Engineer: The target is a tetratricopeptide repeat protein from Nitrospina.

Target sequence: MSNSELSADDLEVLKQTALNNPNDVTAHLDLGAGLIGQMKGQEALEAYMKAVRLQPENAKAHFGLAKAFDALRRYDEMIDAFKEATFLAPDWAEASYNLGLALMVVGQYEDAGESLQQTVKIQPDHAEAHRVLSLVYGLTGEKDAAEFHKKEAARLNPELKA

Starting nanobody sequence: QVQLVESGGGLVQAGGSLRLSCAASGFDTFVWRMEWYRQAPGKEREGLARIYSKGHGTRYADSVKGRFTISRDNAKNTVYLQMNSLKPEDTAVYYCNVRALDEDLGILRYWGQGTQVTVSA

This is the structural model for those sequences.
């Protein structure tokens, strides 16, 4: 869910759906996403934990856990959960992209670069991943790589300030 | 009180086999992922094998693929590592690791104390 503008009524529908369908992983995933959009990180964590209990190999459930941990500023657990999501779904560009951003937050720039490189390997036209890679390479002193990815980001999305 | 107890280590000749066990106790039974690691003297701890609670999601490190098999008894909350065709370079302390969910504390990670495996030439 990319839209964070869910209303309180929309959240209540999600809560009822999960209550009426307690074994439906998707109901708990949707509830977790709605709770993140309403800045209810602890409740979102509980919803995503139920999704993992129902389906421990569901990459979206672990991605959701990571989002909940991010909202709670539990960054080590966030990174662990994003890593699990990328392990379970290695072709999921947004999972590796978010892992890269999370690693940037905690200052693990070399690992962030690796995860962002995986993102652009999966999706070569991921403009934001190129932009963040440029920043990572600038921070690690990789001048030519930084310039290359800066140009790629601008080429792919001219609205990004290159 | 959470405890992980590894057993089954020992001394074995190259080419031999061992079966390690790790029993998890002291928390609710929802341990969604169990893993085996090893650490040789002077080296970093290496992940070897992973199994998810439904038993279908197994993964192996390249160094042990084809020789080691992870399995799980969910009723006993116990993970096993069957190690075949052992080599001297498999000599290490072997650790189990579990990931559990706690509704108050979130994702919990526990380590066992380890069991020594020594493979003689």
């Amino acid at each position: 869910m990319s839209n964070s503008e869910l209303s309180a009524d929309d959240l209540e529908v999600l809560k009822q759906t999960a209550l009426n369908n307690p074994n439906d992983v998707t109901a708990h995933l949707d509830l977790g996403a709605g709770l993140i959009g309403q800045m209810k990180g602890q409740e979102a964590l509980e919803a995503y934990m139920k999704a993992v209990r129902l389906q421990p190999e569901n990459a979206k459930a672990h991605f959701g856990l990571a989002k909940a941990f991010d909202a709670l500023r539990r960054y080590d657990e966030m990174i662990d959960a994003f890593k699990e999501a990328t392990f379970l779904a290695p072709d999921w560009a947004e999972a590796s992209y978010n892992l890269g951003l999370a690693l940037m937050v905690v200052g693990q720039y070399e690992d962030a670069g690796e995860s962002l490189q995986q993102t652009v390997k999966i999706q070569p036209d991921h403009a934001e991943a190129h932009r963040v890679l440029s920043l990572v390479y600038g921070l690690t002193g990789e001048k030519d790589a930084a310039e290359f990815h800066k140009k790629e980001a601008a080429r792919l999305n001219p609205e990004l300030k290159a | 009180q959470v405890q992980l107890v590894e057993s089954g280590g020992g001394l074995v000749q190259a080419g031999g086999s061992l079966r390690l066990s790790c029993a998890a106790s002291g928390f609710d039974t929802f341990v969604w992922r169990m893993e085996w690691y090893r650490q040789a003297p002077g080296k970093e701890r290496e992940g070897l094998a992973r199994i998810y609670s439904k038993g279908h999601g197994t993964r192996y490190a390249d160094s042990v693929k084809g020789r080691f098999t992870i399995s799980r008894d969910n009723a006993k909350n116990t993970v096993y590592l069957q190690m075949n065709s052992l080599k001297p370079e498999d000599t290490a302390v072997y650790y189990c690791n579990v990931r559990a969910l706690d509704e108050d504390l979130g994702i919990l990670r526990y380590w066992g104390q380890g069991t020594q495996v020594t493979v003689s030439a």

Analyst: None of these binders has been made or tested; all structures and binding effects are predictions.

Engineer: What does Ile107→Tyr in the binder's CDR3 do?

Analyst: It comes out ahead in the prediction and becomes the parent, the design that further mutations build on. Ile107 rests against the target's Phe69. Tyrosine keeps that contact, extends to the target's helical residues His62, Leu65, Asp80 and Ala81, and hydrogen-bonds to His62. A ring with a polar tip seems well suited to this partly greasy, partly polar surface.

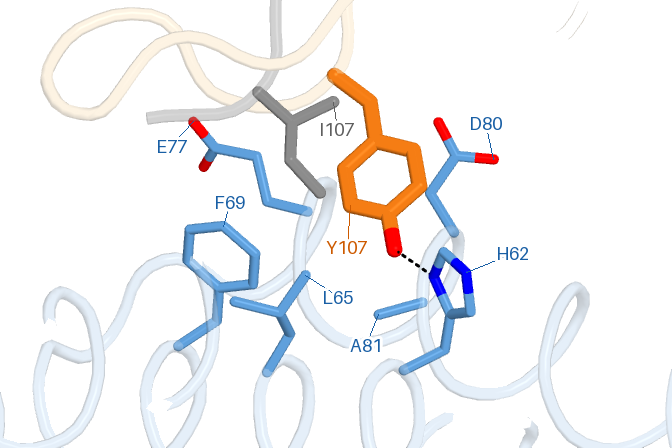
Ile107→Tyr, with the old side chain in gray, the new one in orange, and target His62, Leu65, Phe69, Asp80 and Ala81 in blue. Dashes in these pictures mark polar contacts in a single prediction; the text goes by what most predictions agree on, which may be fewer bonds.

Engineer: How about Arg50→Lys in CDR2?

Analyst: Predicted binding is about the same, so the parent stays. Lysine still lies against the target's Phe87 but lacks arginine's salt bridge to target Glu84. The bridge from binder Arg99 to target Asp80 also goes, while binder Glu103 shifts from target Met49 to Leu45. Neither bridge appears indispensable here.

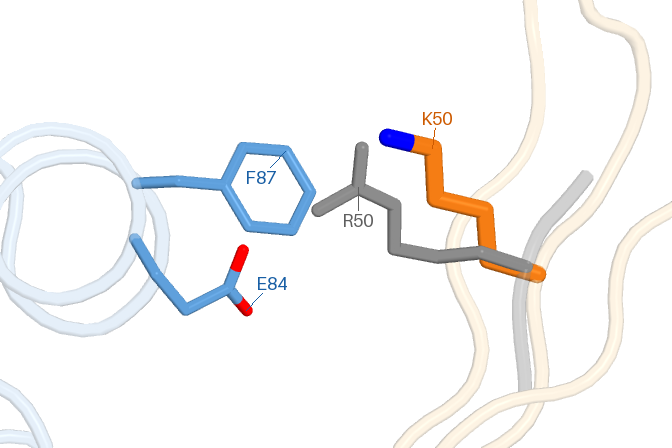
Arg50→Lys beside target Glu84 and Phe87.

Engineer: And Asp102→Val/Asp104→Gln in CDR3?

Analyst: This mutant falls behind in the prediction. Position 102 only grazes the target's Met49 with either side chain. Asp104 has a backbone hydrogen bond to target Arg74, whereas Gln104 merely brushes that residue and target Gln42. Losing the bond, or the negative charge near Arg74, may hurt, but the effects of the two mutations cannot be separated.

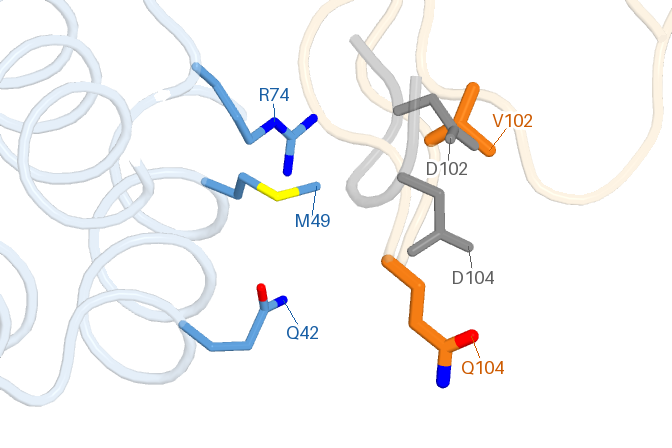
Asp102→Val/Asp104→Gln with target Gln42, Met49 and Arg74.

Engineer: What happens with Phe30→Trp in CDR1?

Analyst: Predicted binding is weaker. In this parent, Phe30 sits against the target's Val52 and Arg53, and tryptophan retains only Arg53. The larger ring probably fits the helix surface less well, giving up a hydrophobic contact despite its extra area.

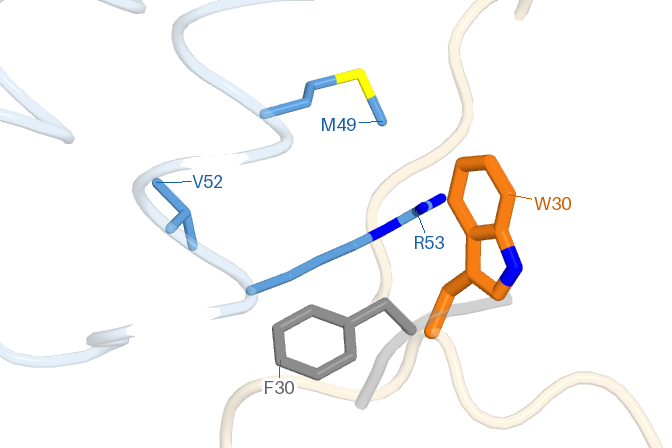
Phe30→Trp near target Met49, Val52 and Arg53.

Engineer: What about Leu101→Ala in CDR3?

Analyst: It comes out behind in the prediction. Leucine covers a hydrophobic patch formed by the target's Met49, Val52 and Leu65, while alanine reaches only Met49. A salt bridge appears between binder Arg109 and target Asp80, but it apparently cannot make up for the lost nonpolar packing.

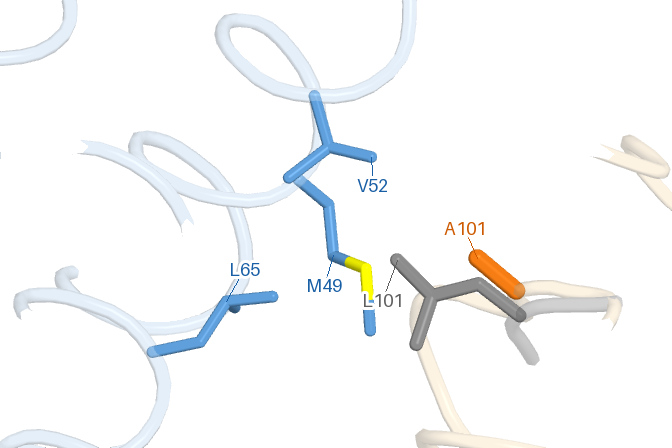
Leu101→Ala with target Met49, Val52 and Leu65.

Engineer: How does Phe30→Leu fare?

Analyst: Against this parent, predicted binding is weaker. Like tryptophan, leucine holds on to the target's Arg53 and loses Val52, which may be the shared cost. Binder Arg50 also loses its salt bridge to target Glu84, although the lysine mutant tolerates that loss.

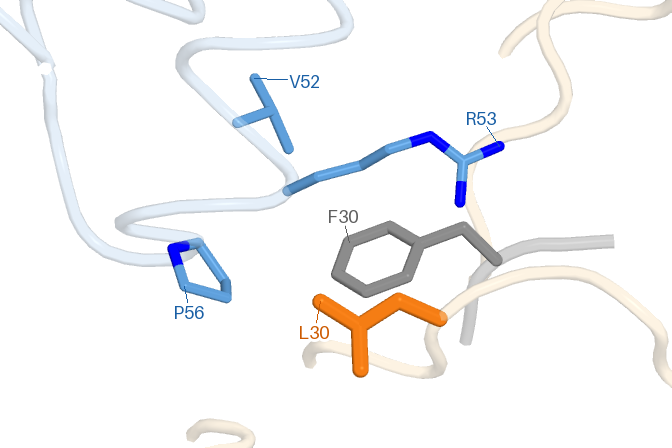
Phe30→Leu beside target Val52, Arg53 and Pro56.

Engineer: What does Arg50→Glu/Tyr107→Leu do, across CDR2 and CDR3?

Analyst: It comes out far behind in the prediction, with no reliable placement on the target from which to read new contacts. Glutamate would put a negative charge near the target's Glu84, where arginine forms a salt bridge. Leucine would give up the tyrosine's ring and its hydrogen bond to target His62. Either or both could be responsible.

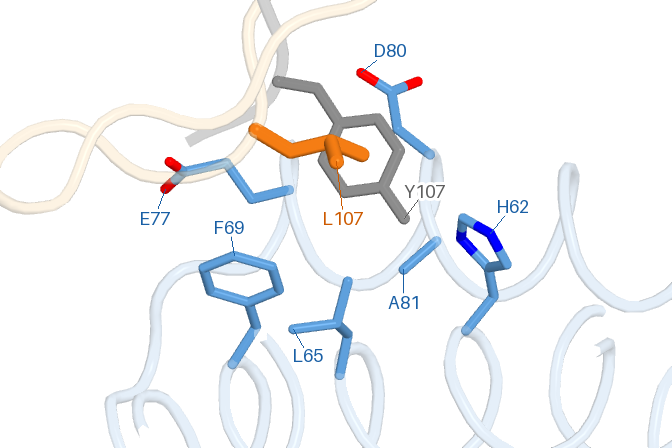
Tyr107→Leu with target His62, Leu65, Phe69, Asp80 and Ala81.

Engineer: And Lys54→Met in CDR2?

Analyst: The mutant trails the parent in the prediction. Both side chains lean on Pro56 in a target loop, but lysine also hydrogen-bonds to the backbone of target Arg53. Methionine has no side-chain donor, which plausibly accounts for the difference.

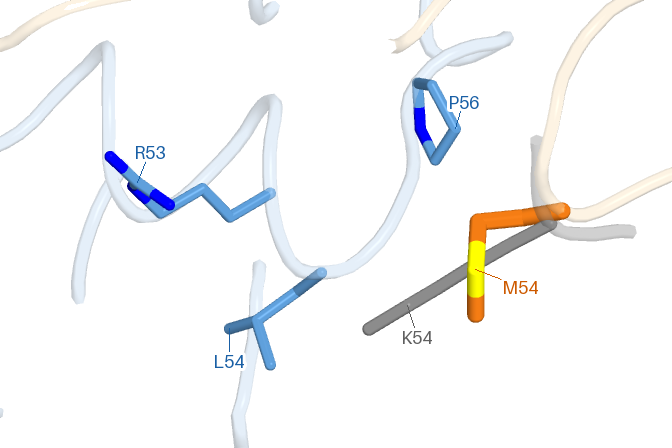
Lys54→Met near target Arg53, Leu54 and Pro56.

Engineer: What about the neighboring mutation, Gly55→Met?

Analyst: Predicted binding weakens. Glycine hardly meets the target's Glu57, while methionine packs against it, so the contacts alone do not explain the result. A greasy side chain may be a poor partner for that charged loop residue, or CDR2 may need glycine's backbone freedom.

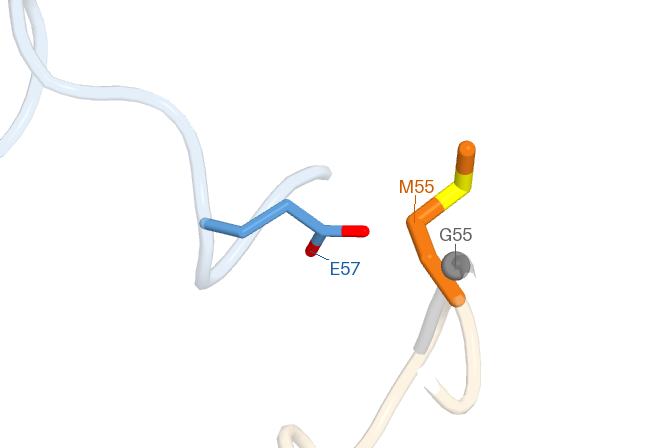
Gly55→Met beside target Glu57.

Engineer: How does Leu105→Ser/Gly106→Ile in CDR3 compare?

Analyst: Predicted binding is stronger, and both mutations join Tyr107 in the new parent. Position 105 only skims the target before and after. Gly106 makes glancing contact with target Phe69, Arg74 and Glu77, whereas isoleucine settles onto the hydrophobic Val52, Leu65 and Phe69. That packing is a plausible source of the gain, though neither mutation is seen alone.

Other contacts shift too. Binder Trp32 gains packing with target Pro56, and binder Arg33 with target Glu84. Binder Leu101 moves from target Val52 to Arg53, and binder Glu103 leaves target Met49.

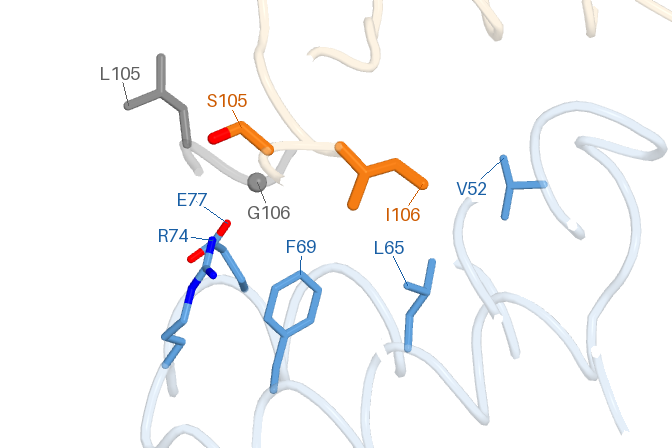
Leu105→Ser/Gly106→Ile with target Val52, Leu65, Phe69, Arg74 and Glu77.

Engineer: What comes of Ile106→Trp?

Analyst: Predicted binding is far weaker. Tryptophan meets the same target residues, Val52, Leu65 and Phe69, but contacts elsewhere give way. Binder Lys54 and Leu101 lose their respective hydrogen bond and packing with target Arg53, and binder Asp104 loses its backbone hydrogen bond to target Arg74. The bulky ring may fit only by displacing the surrounding interface.

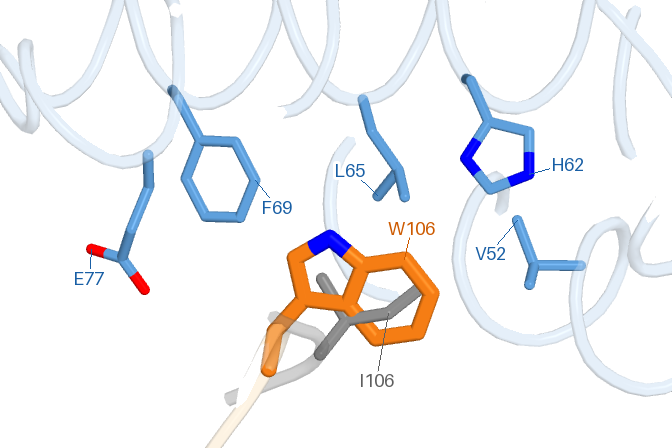
Ile106→Trp among target Val52, His62, Leu65 and Phe69.

Engineer: What does Phe30→Leu do on the current parent?

Analyst: This time it comes out ahead in the prediction and is carried forward. Here phenylalanine and leucine both rest on the target's Arg53 alone, so there is no longer a Val52 contact for position 30 to forfeit. That may be why the earlier penalty disappears.

The gain itself is harder to assign. Binder Arg99 switches its salt bridge from target Asp80 to Glu84, binder Leu101 regains target Val52, and binder Glu103 hydrogen-bonds to target Gln42. Meanwhile, binder Arg33 loses its packing with target Glu84, and binder Lys54 its bond to the target's Arg53 backbone. The same mutation can have opposite predicted effects in different parents.

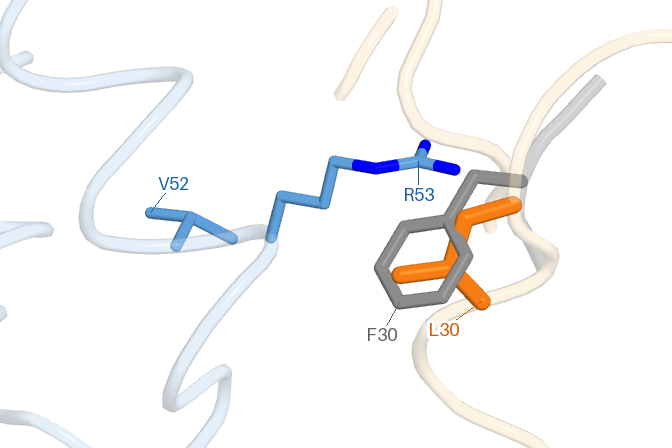
Phe30→Leu with target Val52 and Arg53.

Engineer: And Leu101→Ile?

Analyst: That puts the design behind in the prediction. Leucine spans the target's Met49, Val52 and Arg53, but isoleucine keeps only Arg53, perhaps because branching nearer the backbone changes its reach. Binder Arg99 loses its bridge to target Glu84, and binder Glu103 its bond to target Gln42. New contacts from binder Asp104 to target Arg74 and from binder Ile106 to target Val52 apparently do not compensate.

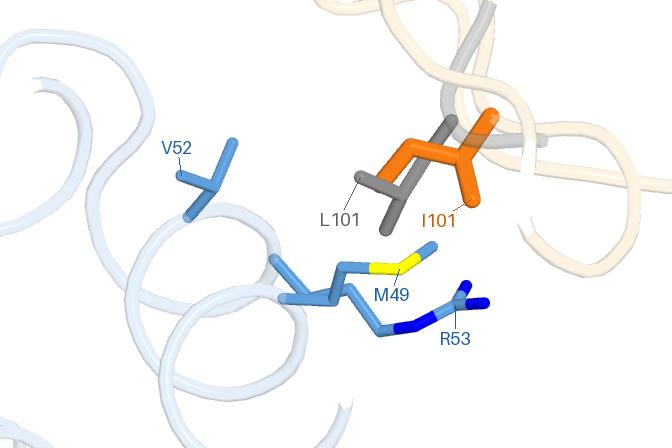
Leu101→Ile beside target Met49, Val52 and Arg53.

Engineer: What is the effect of Arg99→Tyr in CDR3?

Analyst: Much weaker predicted binding. Arginine forms a salt bridge with the target's Glu84, while tyrosine finds no lasting contact. Binder Glu103 also loses its hydrogen bonds to target Gln42 and Arg74, although binder Asp104 picks up Arg74 and binder Ile106 picks up target Val52. A positive charge seems valuable beside this acidic stretch of helix.

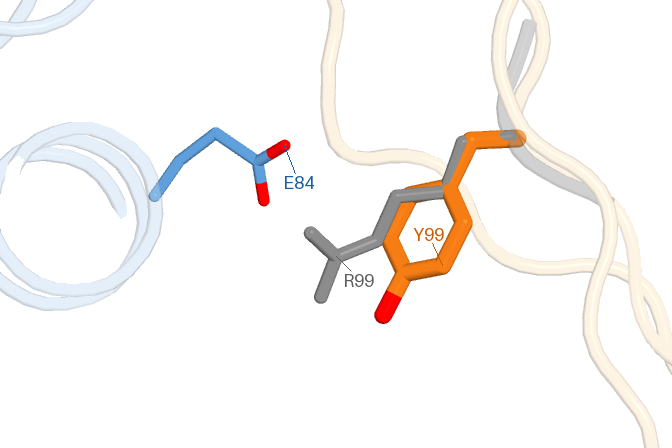
Arg99→Tyr near target Glu84.

Engineer: How about Ser105→Arg in the same loop?

Analyst: The prediction places it behind the parent. Serine just brushes the target's Glu77, whereas arginine brings its positive charge close to target Arg74, so repulsion is a likely cost. Among other shifts, binder Arg99 moves back from target Glu84 to Asp80, binder Leu101 loses target Val52, and binder Glu103 loses its bond to target Gln42.

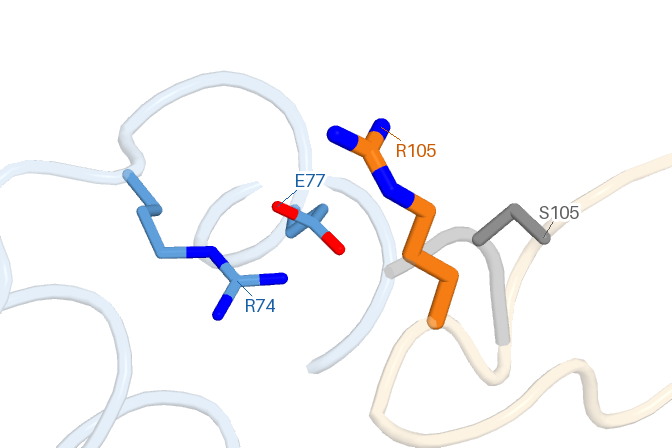
Ser105→Arg with target Arg74 and Glu77.

Engineer: What happens with Tyr52→His/Ser105→Pro, in CDR2 and CDR3?

Analyst: The mutant lands far behind in the prediction, and its bound arrangement is too uncertain to interpret. In the parent, binder Tyr52 nestles against the target's Pro56, Glu57 and Leu88 and hydrogen-bonds to Glu84. Histidine may be too short to do both jobs. Ser105 has little contact to lose, but proline could distort CDR3, so the cause remains open.

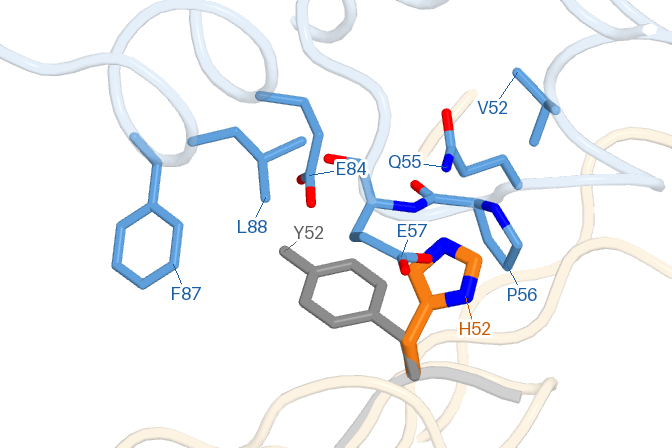
Tyr52→His overlaid on the parent's pose, with target Pro56, Glu57, Glu84, Phe87 and Leu88.

Engineer: And Tyr52→Leu/Ser53→Leu in CDR2?

Analyst: Predicted binding is far weaker, again without a dependable model of the complex. Leucine at binder position 52 lacks the aromatic ring and the hydroxyl suited to target Glu84. Binder Ser53 only grazes target Pro56, and a larger residue might crowd the loop. Both mutants that replace Tyr52 fare very poorly, which suggests it matters, though each carries another mutation.

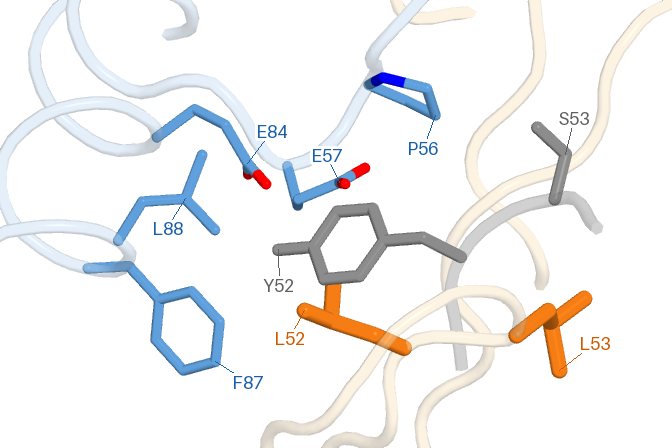
Tyr52→Leu/Ser53→Leu with target Pro56, Glu57, Glu84, Phe87 and Leu88.

Engineer: Which design is best overall?

Analyst: The one carrying Phe30→Leu/Leu105→Ser/Gly106→Ile/Ile107→Tyr. It comes out far ahead of the starting nanobody in the prediction, with a confidently modelled interface.

Its sequence: QVQLVESGGGLVQAGGSLRLSCAASGFDTLVWRMEWYRQAPGKEREGLARIYSKGHGTRYADSVKGRFTISRDNAKNTVYLQMNSLKPEDTAVYYCNVRALDEDSIYLRYWGQGTQVTVSA

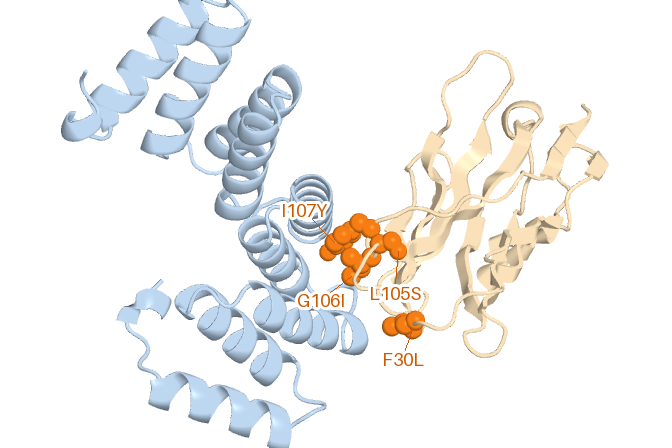
The whole final complex, with the target in pale blue, the binder in pale orange and the side chains that differ from the start as orange spheres.

Engineer: What does this target want from a binder?

Analyst: The predictions favor a CDR3 that covers the target's Met49, Val52, Leu65 and Phe69 with well-fitted hydrophobic side chains. That means leucine at binder position 101, isoleucine at 106 alongside serine at 105, and tyrosine at 107, which adds a hydrogen bond to target His62. Shape appears to matter as much as greasiness, since alanine or isoleucine at 101 and tryptophan at 106 are disfavored.

They also favor positive charge and hydrogen-bond donors around the target's Glu84, supplied by binder Arg33, Arg50, Arg99 and Tyr52, with lysine tolerated at 50 in an earlier parent. Binder Trp32 rests on target Pro56, His62 and Glu84, and binder Arg59 on target Phe87, though no mutant probes either.

The predictions argue against replacing binder Arg99 or, less certainly, Tyr52, against methionine at binder positions 54 and 55, and against a positive charge at 105 beside target Arg74. At binder position 30, they favor leucine only once Ser105 and Ile106 are present, so a rejected mutation can be worth revisiting after the interface around it changes.